Notes on a computed minibinder for the azoreductase of Serratia

The target was the FMN-dependent NADPH-azoreductase from Serratia, an enzyme that uses NADPH to reduce azo compounds. The sequence shown may be one domain of it. The binder was a helical minibinder of 88 residues.

Target sequence: MNVAIVTGSHRKQSNSRNVANYIARQLQQKDHFVDTLELAEINLPLWDEDMETNEQKWSVLKTCHERLSKAEALIIVTPEWNGMAPPMLKNFLLLCEAEYVGHKPALLVSVSSGMGGAYPIHELRSSGYKNNHICYLPDHIIVRYANDTLSSPLPADDHEQLLRARIDYQLNLLLQYGAALSQVRASGAIDFEQFRYGM

Starting binder sequence: SSEDLEKFIEELGKEEPELLKEYLDLYPFESSPWSMASFFAAKVHVSDPDSEKHKKYYRVLAKLYELFKDELTDHQKELLLEVIEKYR

The predicted pose of the binder on its target:
Amino acid sequence: MNVAIVTGSHRKQSNSRNVANYIARQLQQKDHFVDTLELAEINLPLWDEDMETNEQKWSVLKTCHERLSKAEALIIVTPEWNGMAPPMLKNFLLLCEAEYVGHKPALLVSVSSGMGGAYPIHELRSSGYKNNHICYLPDHIIVRYANDTLSSPLPADDHEQLLRARIDYQLNLLLQYGAALSQVRASGAIDFEQFRYGM
Amino acid sequence: SSEDLEKFIEELGKEEPELLKEYLDLYPFESSPWSMASFFAAKVHVSDPDSEKHKKYYRVLAKLYELFKDELTDHQKELLLEVIEKYR
């Protein structure tokens, strides 16, 4: 299966990148292909009304959409900054089109240097699906104390051991949802011509 | 073998240092034939077929498969061959 990981951190050396790399290696060990889209490197323009008239400015979005179209499942890795998802991740979701990401499952993963992590999950679940038609999984992952977590081949303590088991469980479910929702997309039930926008 | 993979990595670093850097940035740990081949297969799958990067990714994938196919599982070979044939 092809899985896309989207990282929303602006920082090159970040806890979000470390968590994303851990997840990518776990999926590879399960014999799956992974494409990691680092939004800080892709550097998408802010959403604007000139998307159809300024081809050169928006060519990077077209490439991003083509990469996303090839994935059967998504993983969205977000830090919590001031209780929010990062602006560039919100912009990415504004720029997502249902033709490329619609009716694909997504696992939300938040990353906190401390005890936080829940606020970006709530934020993204509230509106991060409406017109892009992404299907968020019922559960999610929160990586707390991320400076010291998932940084070694073996878990540092019992809490990290349970976190790794939780991640493995959620990745296995994501792959099952990926297979199931591929059947939904092939069914002929989806009508973006009449019902492109959510309510 | 691990010796053959080390030689391949050394040659890749001489011929395509940017591609090796991309691989090591994501997989800083112990390498295997599968970890390298699956990385470059994913790159072939998602890159623009007309780009120079795609052609480099494809050549690296094809070499990895040819050299290391006997160290791969039947399922892993099937996955790599699907990409190799699609983008031939």

Every structure and every outcome below came from a model's prediction; none was measured in an experiment.

In the starting design, helix 3 of the binder ran across the target strand holding Phe33, Val34 and Asp35. Binder Ser38 and Ala41 lay against target Phe33, as did Leu79, Leu80 and Val83 from helix 5. Around this nonpolar center sat polar contacts: binder Trp34 and Gln76 hydrogen-bonded to target Asp31, and binder Tyr27, in a loop, hydrogen-bonded to target Gln28. At the far end of helix 3, Val46 touched target Asp35. This design was the first template. Each mutant was compared with the current template, and replaced it only if predicted to be better.

The first mutant combined p.Phe29Tyr and p.Ser35Thr. Phe29, in the loop before helix 3, had no lasting contact with the target, and Ser35 only brushed target Gln28. The binder with both mutations was predicted to be a far weaker hit than the template, which stayed unchanged. The model gave no dependable placement for the pair, so the contacts do not explain the drop. Both mutations were conservative, and neither can be singled out.

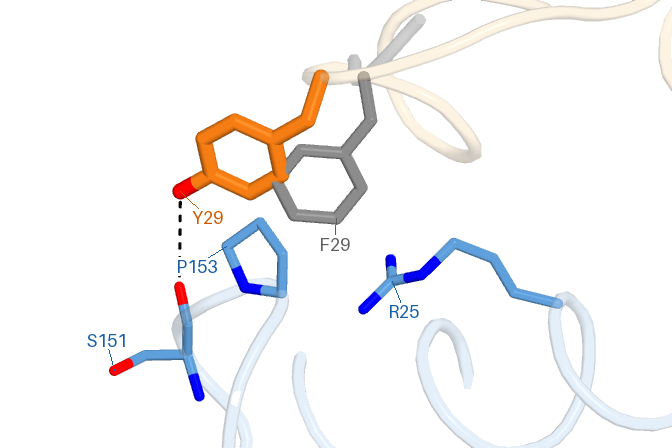
p.Phe29Tyr in close-up, with the old side chain gray, the new one orange, and target Arg25, Ser151 and Pro153 blue. Each close-up shows one of several predicted models, with close polar atoms joined by dashes; some don't hold up in repeat predictions, and the text doesn't count them.

The next mutant carried p.Ala42Met and p.Val46Ala, both on helix 3. Ala42 grazed target Phe33 and Val34, while Val46 rested on target Asp35. Carrying the two mutations, the binder was predicted to bind far worse than the template, which was kept. No reliable pose came with it. Alanine is smaller than valine, so lost contact at position 46 may have contributed, but the pair was not separated.

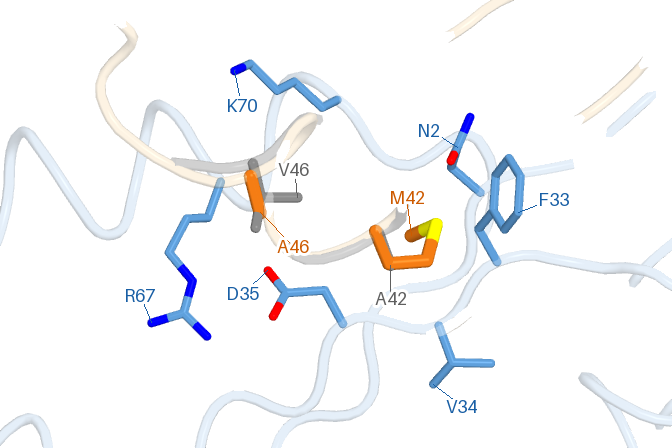
p.Ala42Met and p.Val46Ala laid onto the earlier design's pose, near target Asn2, Phe33, Val34, Asp35, Arg67 and Lys70.

A third mutant joined p.Ala42Leu to p.Gln76Thr. Ala42 was again the small residue near target Phe33 and Val34; Gln76, on helix 5, hydrogen-bonded to target Asp31 and lay against it. The model estimated that the pair greatly diminished binding, and the template stood. The new contacts could not be read with any trust. Threonine is shorter than glutamine and may not have reached Asp31, though leucine could equally have been at fault.

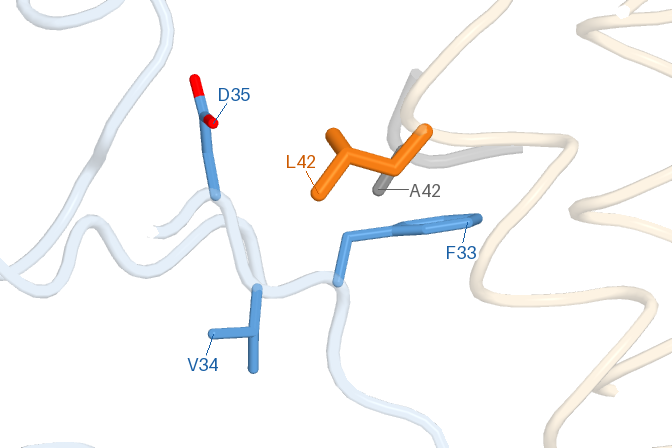
p.Ala42Leu in close-up, with target Phe33, Val34 and Asp35.

Then came p.Leu26Ile with p.Ser38Ala. Leu26, at the end of helix 2, touched target Asn21; Ser38, on helix 3, faced target Phe33. With both in place, the binder was predicted to outperform the template, and both mutations were carried forward. Ile26 kept Asn21 and its backbone gained a hydrogen bond to target Arg25, while Ala38 touched target Gln28 as well as Phe33. Removing a polar hydroxyl beside a phenylalanine probably suited the site, but the credit belongs to the pair.

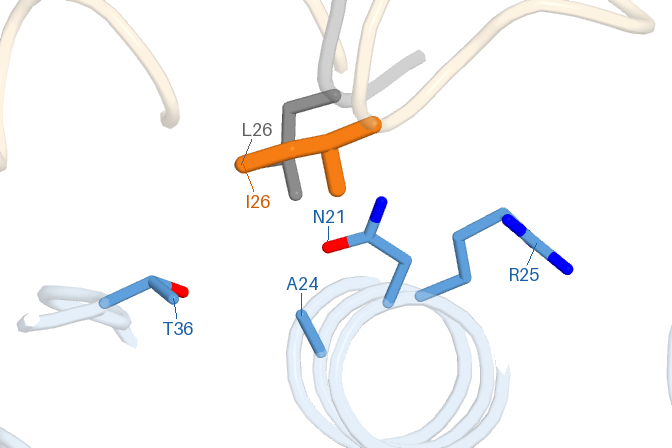
p.Leu26Ile in close-up, with target Asn21, Ala24, Arg25 and Thr36.

On this new template, p.Tyr27Phe was paired with p.Ala42Gly. Tyr27 touched target Arg25 and Gln28 and hydrogen-bonded to Gln28; Ala42 still only skimmed Phe33 and Val34. The binder with these mutations was predicted to hold the target far more loosely, so the template was retained. Phe27 kept its neighbors but lost the hydrogen bond, as expected without the hydroxyl, and Gly42 touched nothing steadily. Nearby, Phe29 lost Arg25, while Ser35 and Ala38 lost Gln28. The missing hydroxyl was a likely part of the cost.

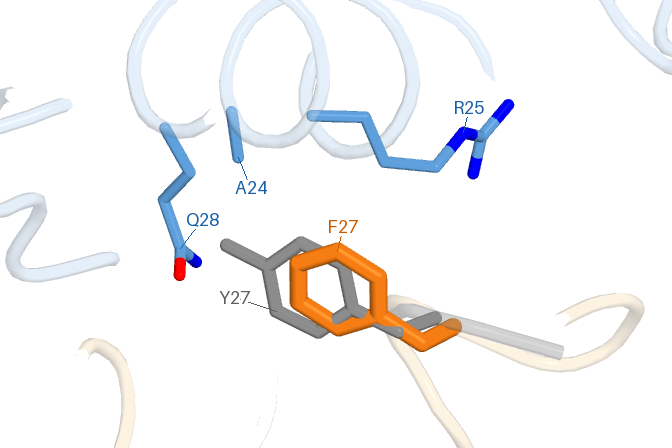
p.Tyr27Phe in close-up, with target Ala24, Arg25 and Gln28.

The following mutant had p.Ala38Gln and p.Gln76Asn. Ala38 sat on target Gln28 and Phe33, and Gln76 hydrogen-bonded to target Asp31. The predicted call was much worse, and the template did not change. No trustworthy pose emerged. Glutamine placed a larger, polar group near Phe33, and asparagine was shorter than the glutamine it replaced; either could plausibly have hurt.

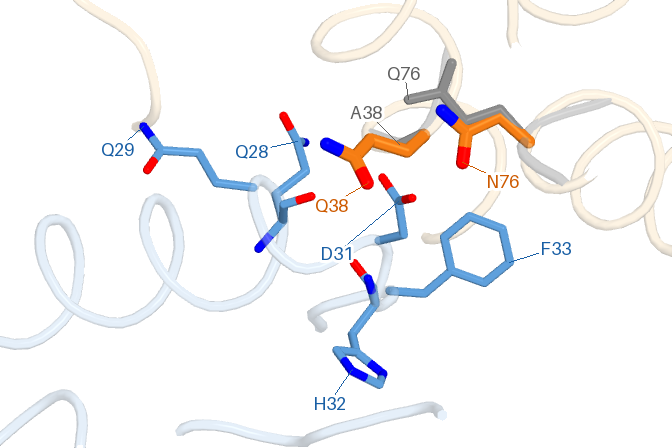
p.Ala38Gln and p.Gln76Asn laid onto the earlier design's pose, near target Gln28, Gln29, Asp31, His32 and Phe33.

Next, p.Ala42Met returned, this time with p.His75Lys. Ala42 had its slight contact with Phe33 and Val34, and His75, on helix 5, came only marginally near target Asp31. The binder with this pair was predicted to be a stronger hit than the template, and both mutations were kept. Met42 now covered target Asn2, Phe33, Val34 and Asp35. Lys75 stayed at the margin of Asp31, His45 gained a hydrogen bond to Asn2, and Leu79 gave up Asp31. Methionine's longer nonpolar chain probably helped, although the lysine was not tested alone.

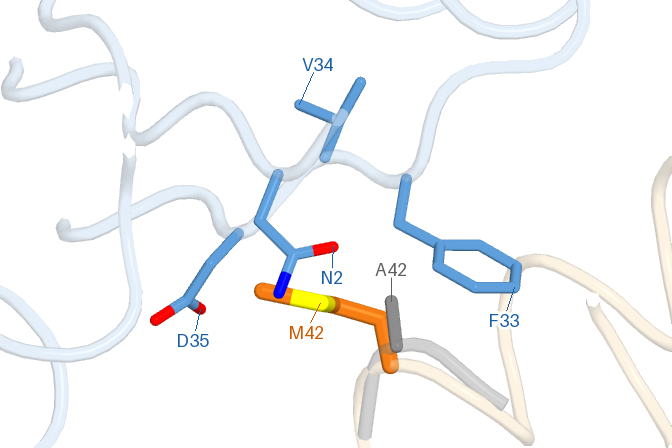
p.Ala42Met in close-up, with target Asn2, Phe33, Val34 and Asp35.

The next mutant changed two aromatic residues, p.Phe29Pro and p.Trp34Phe. Phe29 by now touched target Arg25, Ser152 and Pro153. Trp34 hydrogen-bonded to Asp31 and to the backbone of Gln28, and lay against Asp31 and Phe33. Carrying both, the binder was predicted to bind worse than the template, which was kept. Pro29 made no steady contact, and Phe34 touched only Asp31. Phenylalanine cannot form tryptophan's side-chain hydrogen bonds, a probable part of the loss. Leu79 also exchanged Phe33 for Asp31, and Ala38 lost Gln28.

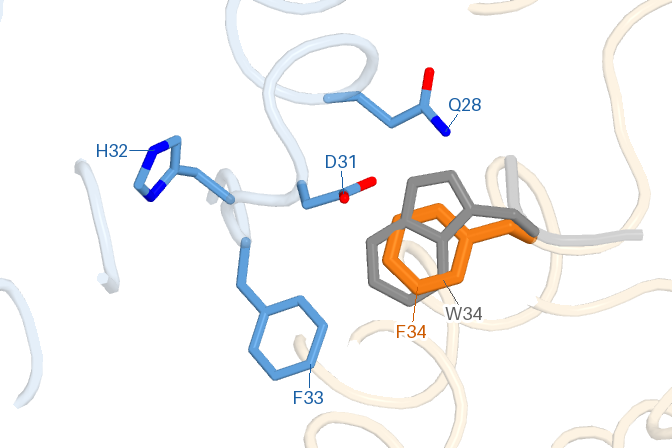
p.Trp34Phe in close-up, with target Gln28, Asp31, His32 and Phe33.

Another mutant tested p.Phe29Ile alongside p.Gln76Met. Phe29 held its contacts with Arg25, Ser152 and Pro153, and Gln76 its hydrogen bond to Asp31. The model estimated that the two mutations strongly diminished binding, leaving the template as it was. It offered no firm pose. Methionine cannot replace the hydrogen bond of glutamine's amide, which may explain some of the damage; the share due to isoleucine is unknown.

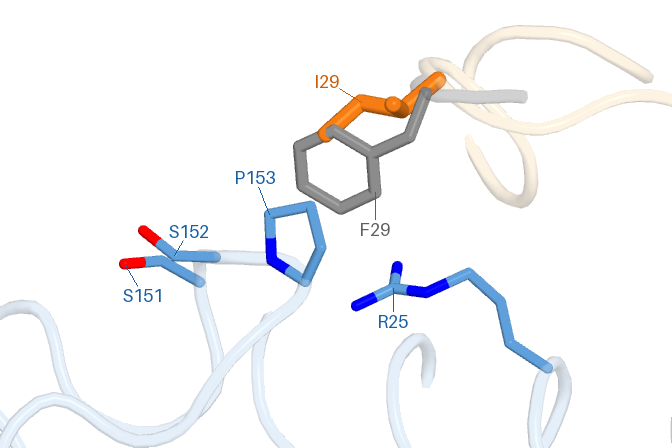
p.Phe29Ile in close-up, with target Arg25, Ser151, Ser152 and Pro153.

With p.Ala38Ile and p.Leu79Asn, the changes fell on both sides of target Phe33. Ala38 touched Phe33 and Gln28, and Leu79, on helix 5, touched Phe33. With the pair in place, the binder was predicted to underperform the template by a wide margin, and it was set aside. Its pose could not be trusted. Asparagine is polar where leucine had met an aromatic ring, and isoleucine is bulkier than alanine; both are possible causes.

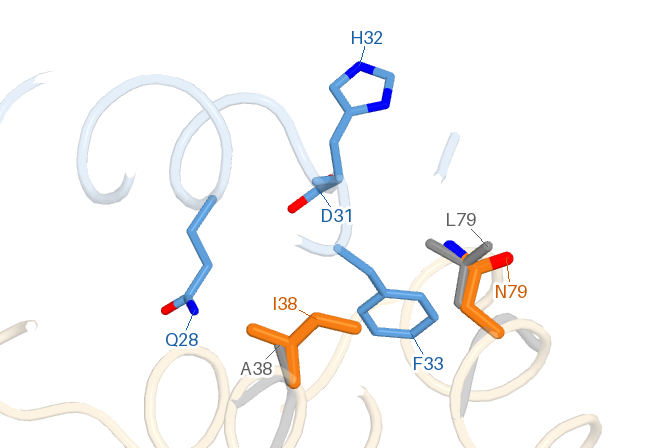
p.Ala38Ile and p.Leu79Asn laid onto the earlier design's pose, near target Gln28, Asp31, His32 and Phe33.

The next pair was p.Tyr27His and p.Leu79Arg. Tyr27 hydrogen-bonded to target Gln28 and touched it and Arg25; Leu79 rested on Phe33. This binder was predicted to bind the target just like the template, which therefore stayed. His27 preserved the hydrogen bond to Gln28 and the contact with Arg25. Arg79 gave up Phe33 but hydrogen-bonded to the backbone of target Met1 and Asp31, while Ala38 lost Gln28. The new polar contacts may have offset the lost nonpolar one.

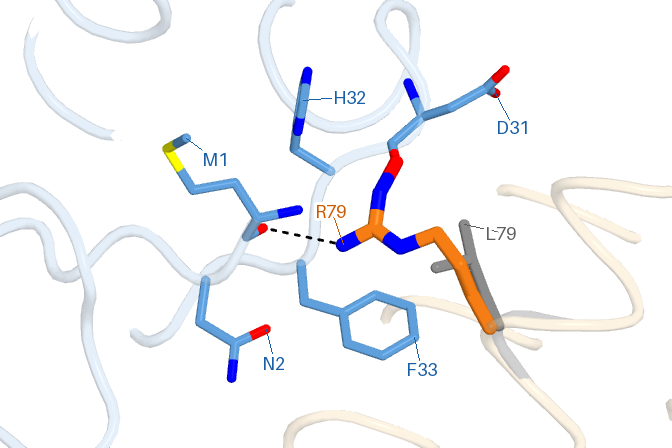
p.Leu79Arg in close-up, with target Met1, Asn2, Asp31, His32 and Phe33.

Then p.Trp34Arg was combined with p.Phe39Leu. Trp34 had its two hydrogen bonds and its contacts with Asp31 and Phe33, whereas Phe39 only just met target Gln28. The predicted call was far worse, and the template remained. Arg34 did little more than graze Gln28, and Leu39 held nothing. Losses spread to Ile26 with Asn21, Ala41 with Phe33, and His45 with Asn2. Positive charge near Asp31 evidently did not make up for tryptophan's lost contacts in this model.

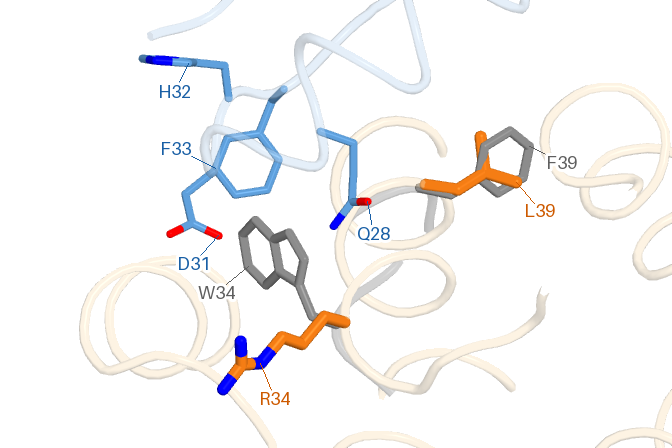
p.Trp34Arg and p.Phe39Leu in close-up, with target Gln28, Asp31, His32 and Phe33.

The mutant after that held p.Glu10Ala and p.Val46Glu. Glu10, on helix 1, had no steady target contact; Val46 touched target Asp35 and Arg67. The binder with both was predicted to be a far weaker hit than the template, so nothing was carried over. No pose was secure enough to interpret. A glutamate near Asp35 would bring two negative charges together, a plausible penalty even with Arg67 nearby.

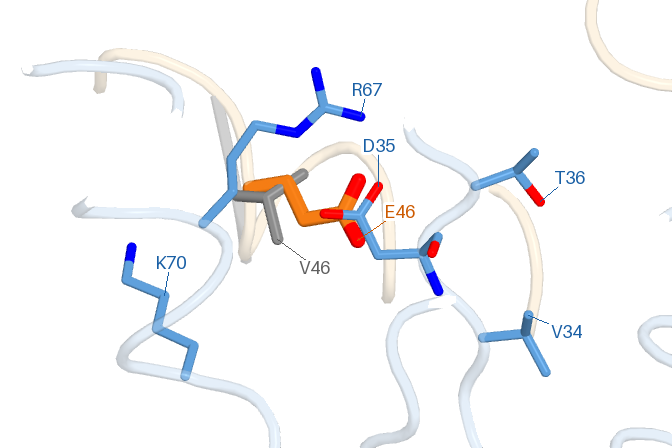
p.Val46Glu laid onto the earlier design's pose, near target Val34, Asp35, Thr36, Arg67 and Lys70.

Next came p.Trp34Asn with p.Met42Arg. Trp34 supplied the hydrogen bonds to Asp31 and Gln28, and Met42 covered Asn2, Phe33, Val34 and Asp35. Carrying these, the binder was predicted to bind far worse than the template, which was retained. The model could not settle its arrangement. Asparagine lacks tryptophan's large aromatic surface, and arginine put charge in a largely nonpolar contact; the two effects cannot be separated.

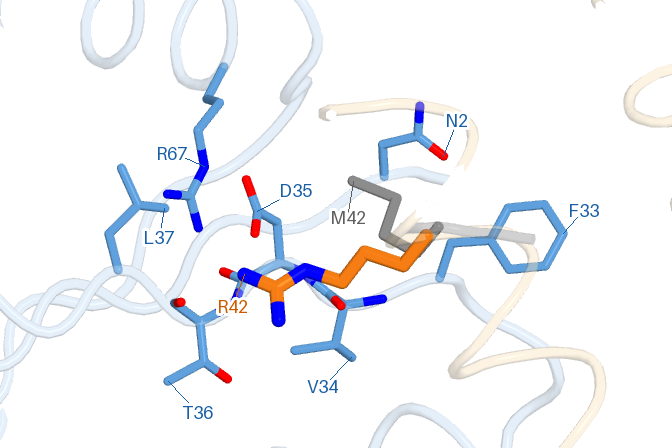
p.Met42Arg laid onto the earlier design's pose, near target Asn2, Phe33, Val34, Asp35, Thr36, Leu37 and Arg67.

In the next mutant, p.Met42Gly met p.Leu80Tyr. Met42 had its four target neighbors, and Leu80, on helix 5, lay against Phe33. The model estimated that the pair severely diminished binding, and the template was unchanged. Gly42 retained only a trace of contact with Phe33, and Tyr80 drifted to a faint one with Asp31. Trp34 lost its hydrogen bonds and moved onto Gln28 and Gln29, while Phe29 gained Ser151. Glycine has no side chain to cover the strand, which probably mattered.

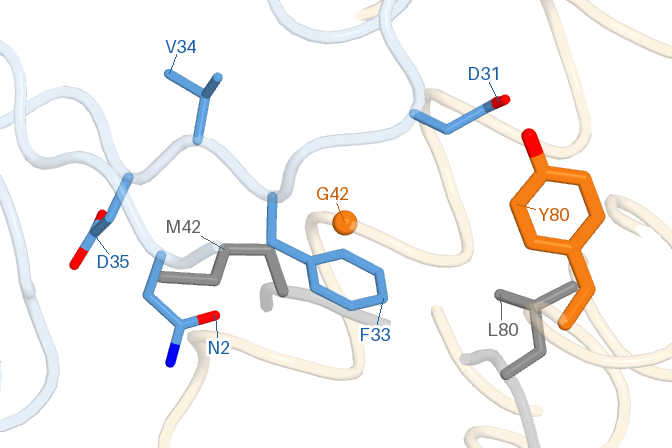
p.Met42Gly and p.Leu80Tyr in close-up, with target Asn2, Asp31, Phe33, Val34 and Asp35.

Another helix 3 pair was p.Met42Tyr and p.Val46Lys. Met42 covered Asn2 through Asp35 as before, and Val46 touched Asp35 and Arg67. With both in place, the binder was predicted to fall far short of the template, which stayed. No new contact could be read with confidence. Lysine might have been attracted to Asp35 but repelled by Arg67, and tyrosine is bulkier than methionine; the contacts do not decide between them.

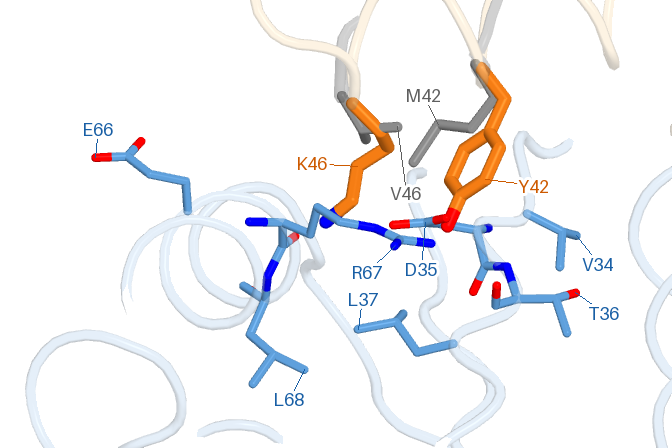
p.Met42Tyr and p.Val46Lys laid onto the earlier design's pose, near target Val34, Asp35, Thr36, Leu37, Glu66, Arg67 and Leu68.

A subtler pair followed, p.Ile26Leu and p.Met42Leu. Ile26 touched Asn21 and hydrogen-bonded through its backbone to Arg25; Met42 kept its broad contact. This binder was predicted to hold the target much more loosely, and the template was kept. It had no reliable pose. Leu26 had been present in the starting design, so suspicion leans toward Leu42, which is shorter than methionine, but this remains unproven.

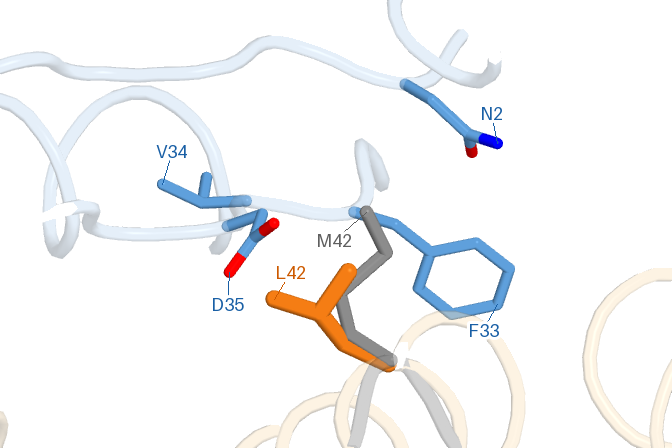
p.Met42Leu laid onto the earlier design's pose, near target Asn2, Phe33, Val34 and Asp35.

The last mutant carried p.Tyr27Asn and p.Phe40Val. Tyr27 touched Arg25 and Gln28 and hydrogen-bonded to Gln28; Phe40, on helix 3, had no steady target contact. The predicted call was better, and both mutations entered the template. Asn27 kept the hydrogen bond to Gln28 with a smaller side chain, and Val40 still touched nothing. Pro28 gained Arg25 and Leu79 gained Asp31, while Ile26 lost Asn21 and Ala38 lost Gln28. These mixed changes do not clearly explain the gain.

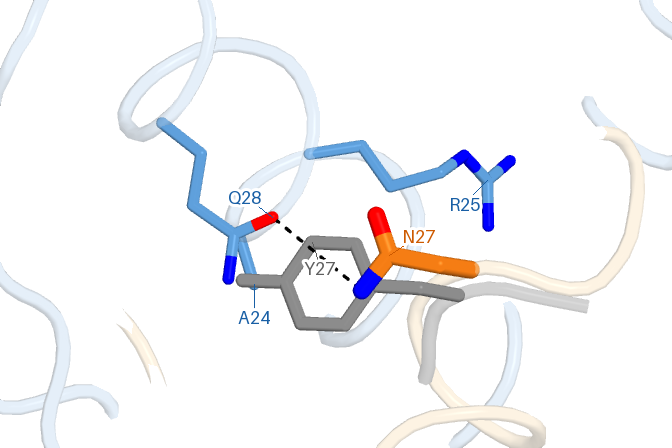
p.Tyr27Asn in close-up, with target Ala24, Arg25 and Gln28.

This last template was the best design overall, predicted to be far better than the start. It carried p.Leu26Ile, p.Tyr27Asn, p.Ser38Ala, p.Phe40Val, p.Ala42Met and p.His75Lys.

Final binder sequence: SSEDLEKFIEELGKEEPELLKEYLDINPFESSPWSMAAFVAMKVHVSDPDSEKHKKYYRVLAKLYELFKDELTDKQKELLLEVIEKYR

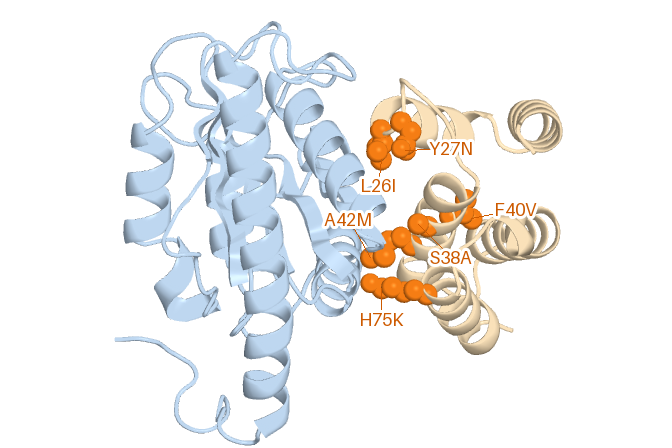
The whole final complex, target pale blue and binder pale orange, with the side chains that differ from the start shown as orange spheres.

What the predictions favor is a nonpolar center with polar contacts at its edge. Target Phe33 wants small or nonpolar binder residues around it: Ala38, Ala41, Met42, Leu79, Leu80 and Val83. At position 42 methionine served best, and glycine, leucine, tyrosine and arginine all appeared in losing pairs. Position 38 favored alanine over glutamine or isoleucine, again only in pairs. Position 79 was more forgiving, since arginine was tolerated alongside His27, though asparagine sat in a failed pair.

At the edge, Trp34 deserves to be kept for target Asp31 and Gln28; phenylalanine, arginine and asparagine there all came with losses. Gln76 also looks worth keeping for Asp31, and position 27 favors a side chain that can hydrogen-bond to Gln28, such as asparagine, tyrosine or histidine. Val46, between Asp35 and Arg67, is best left nonpolar and no smaller, as alanine, glutamate and lysine each appeared in poor mutants. Phe29 is a cautious keep, for its contacts with Arg25 and the Ser151 to Pro153 loop. Most of these mutations were tested in pairs, so each lesson is a lean to be checked singly, not a rule.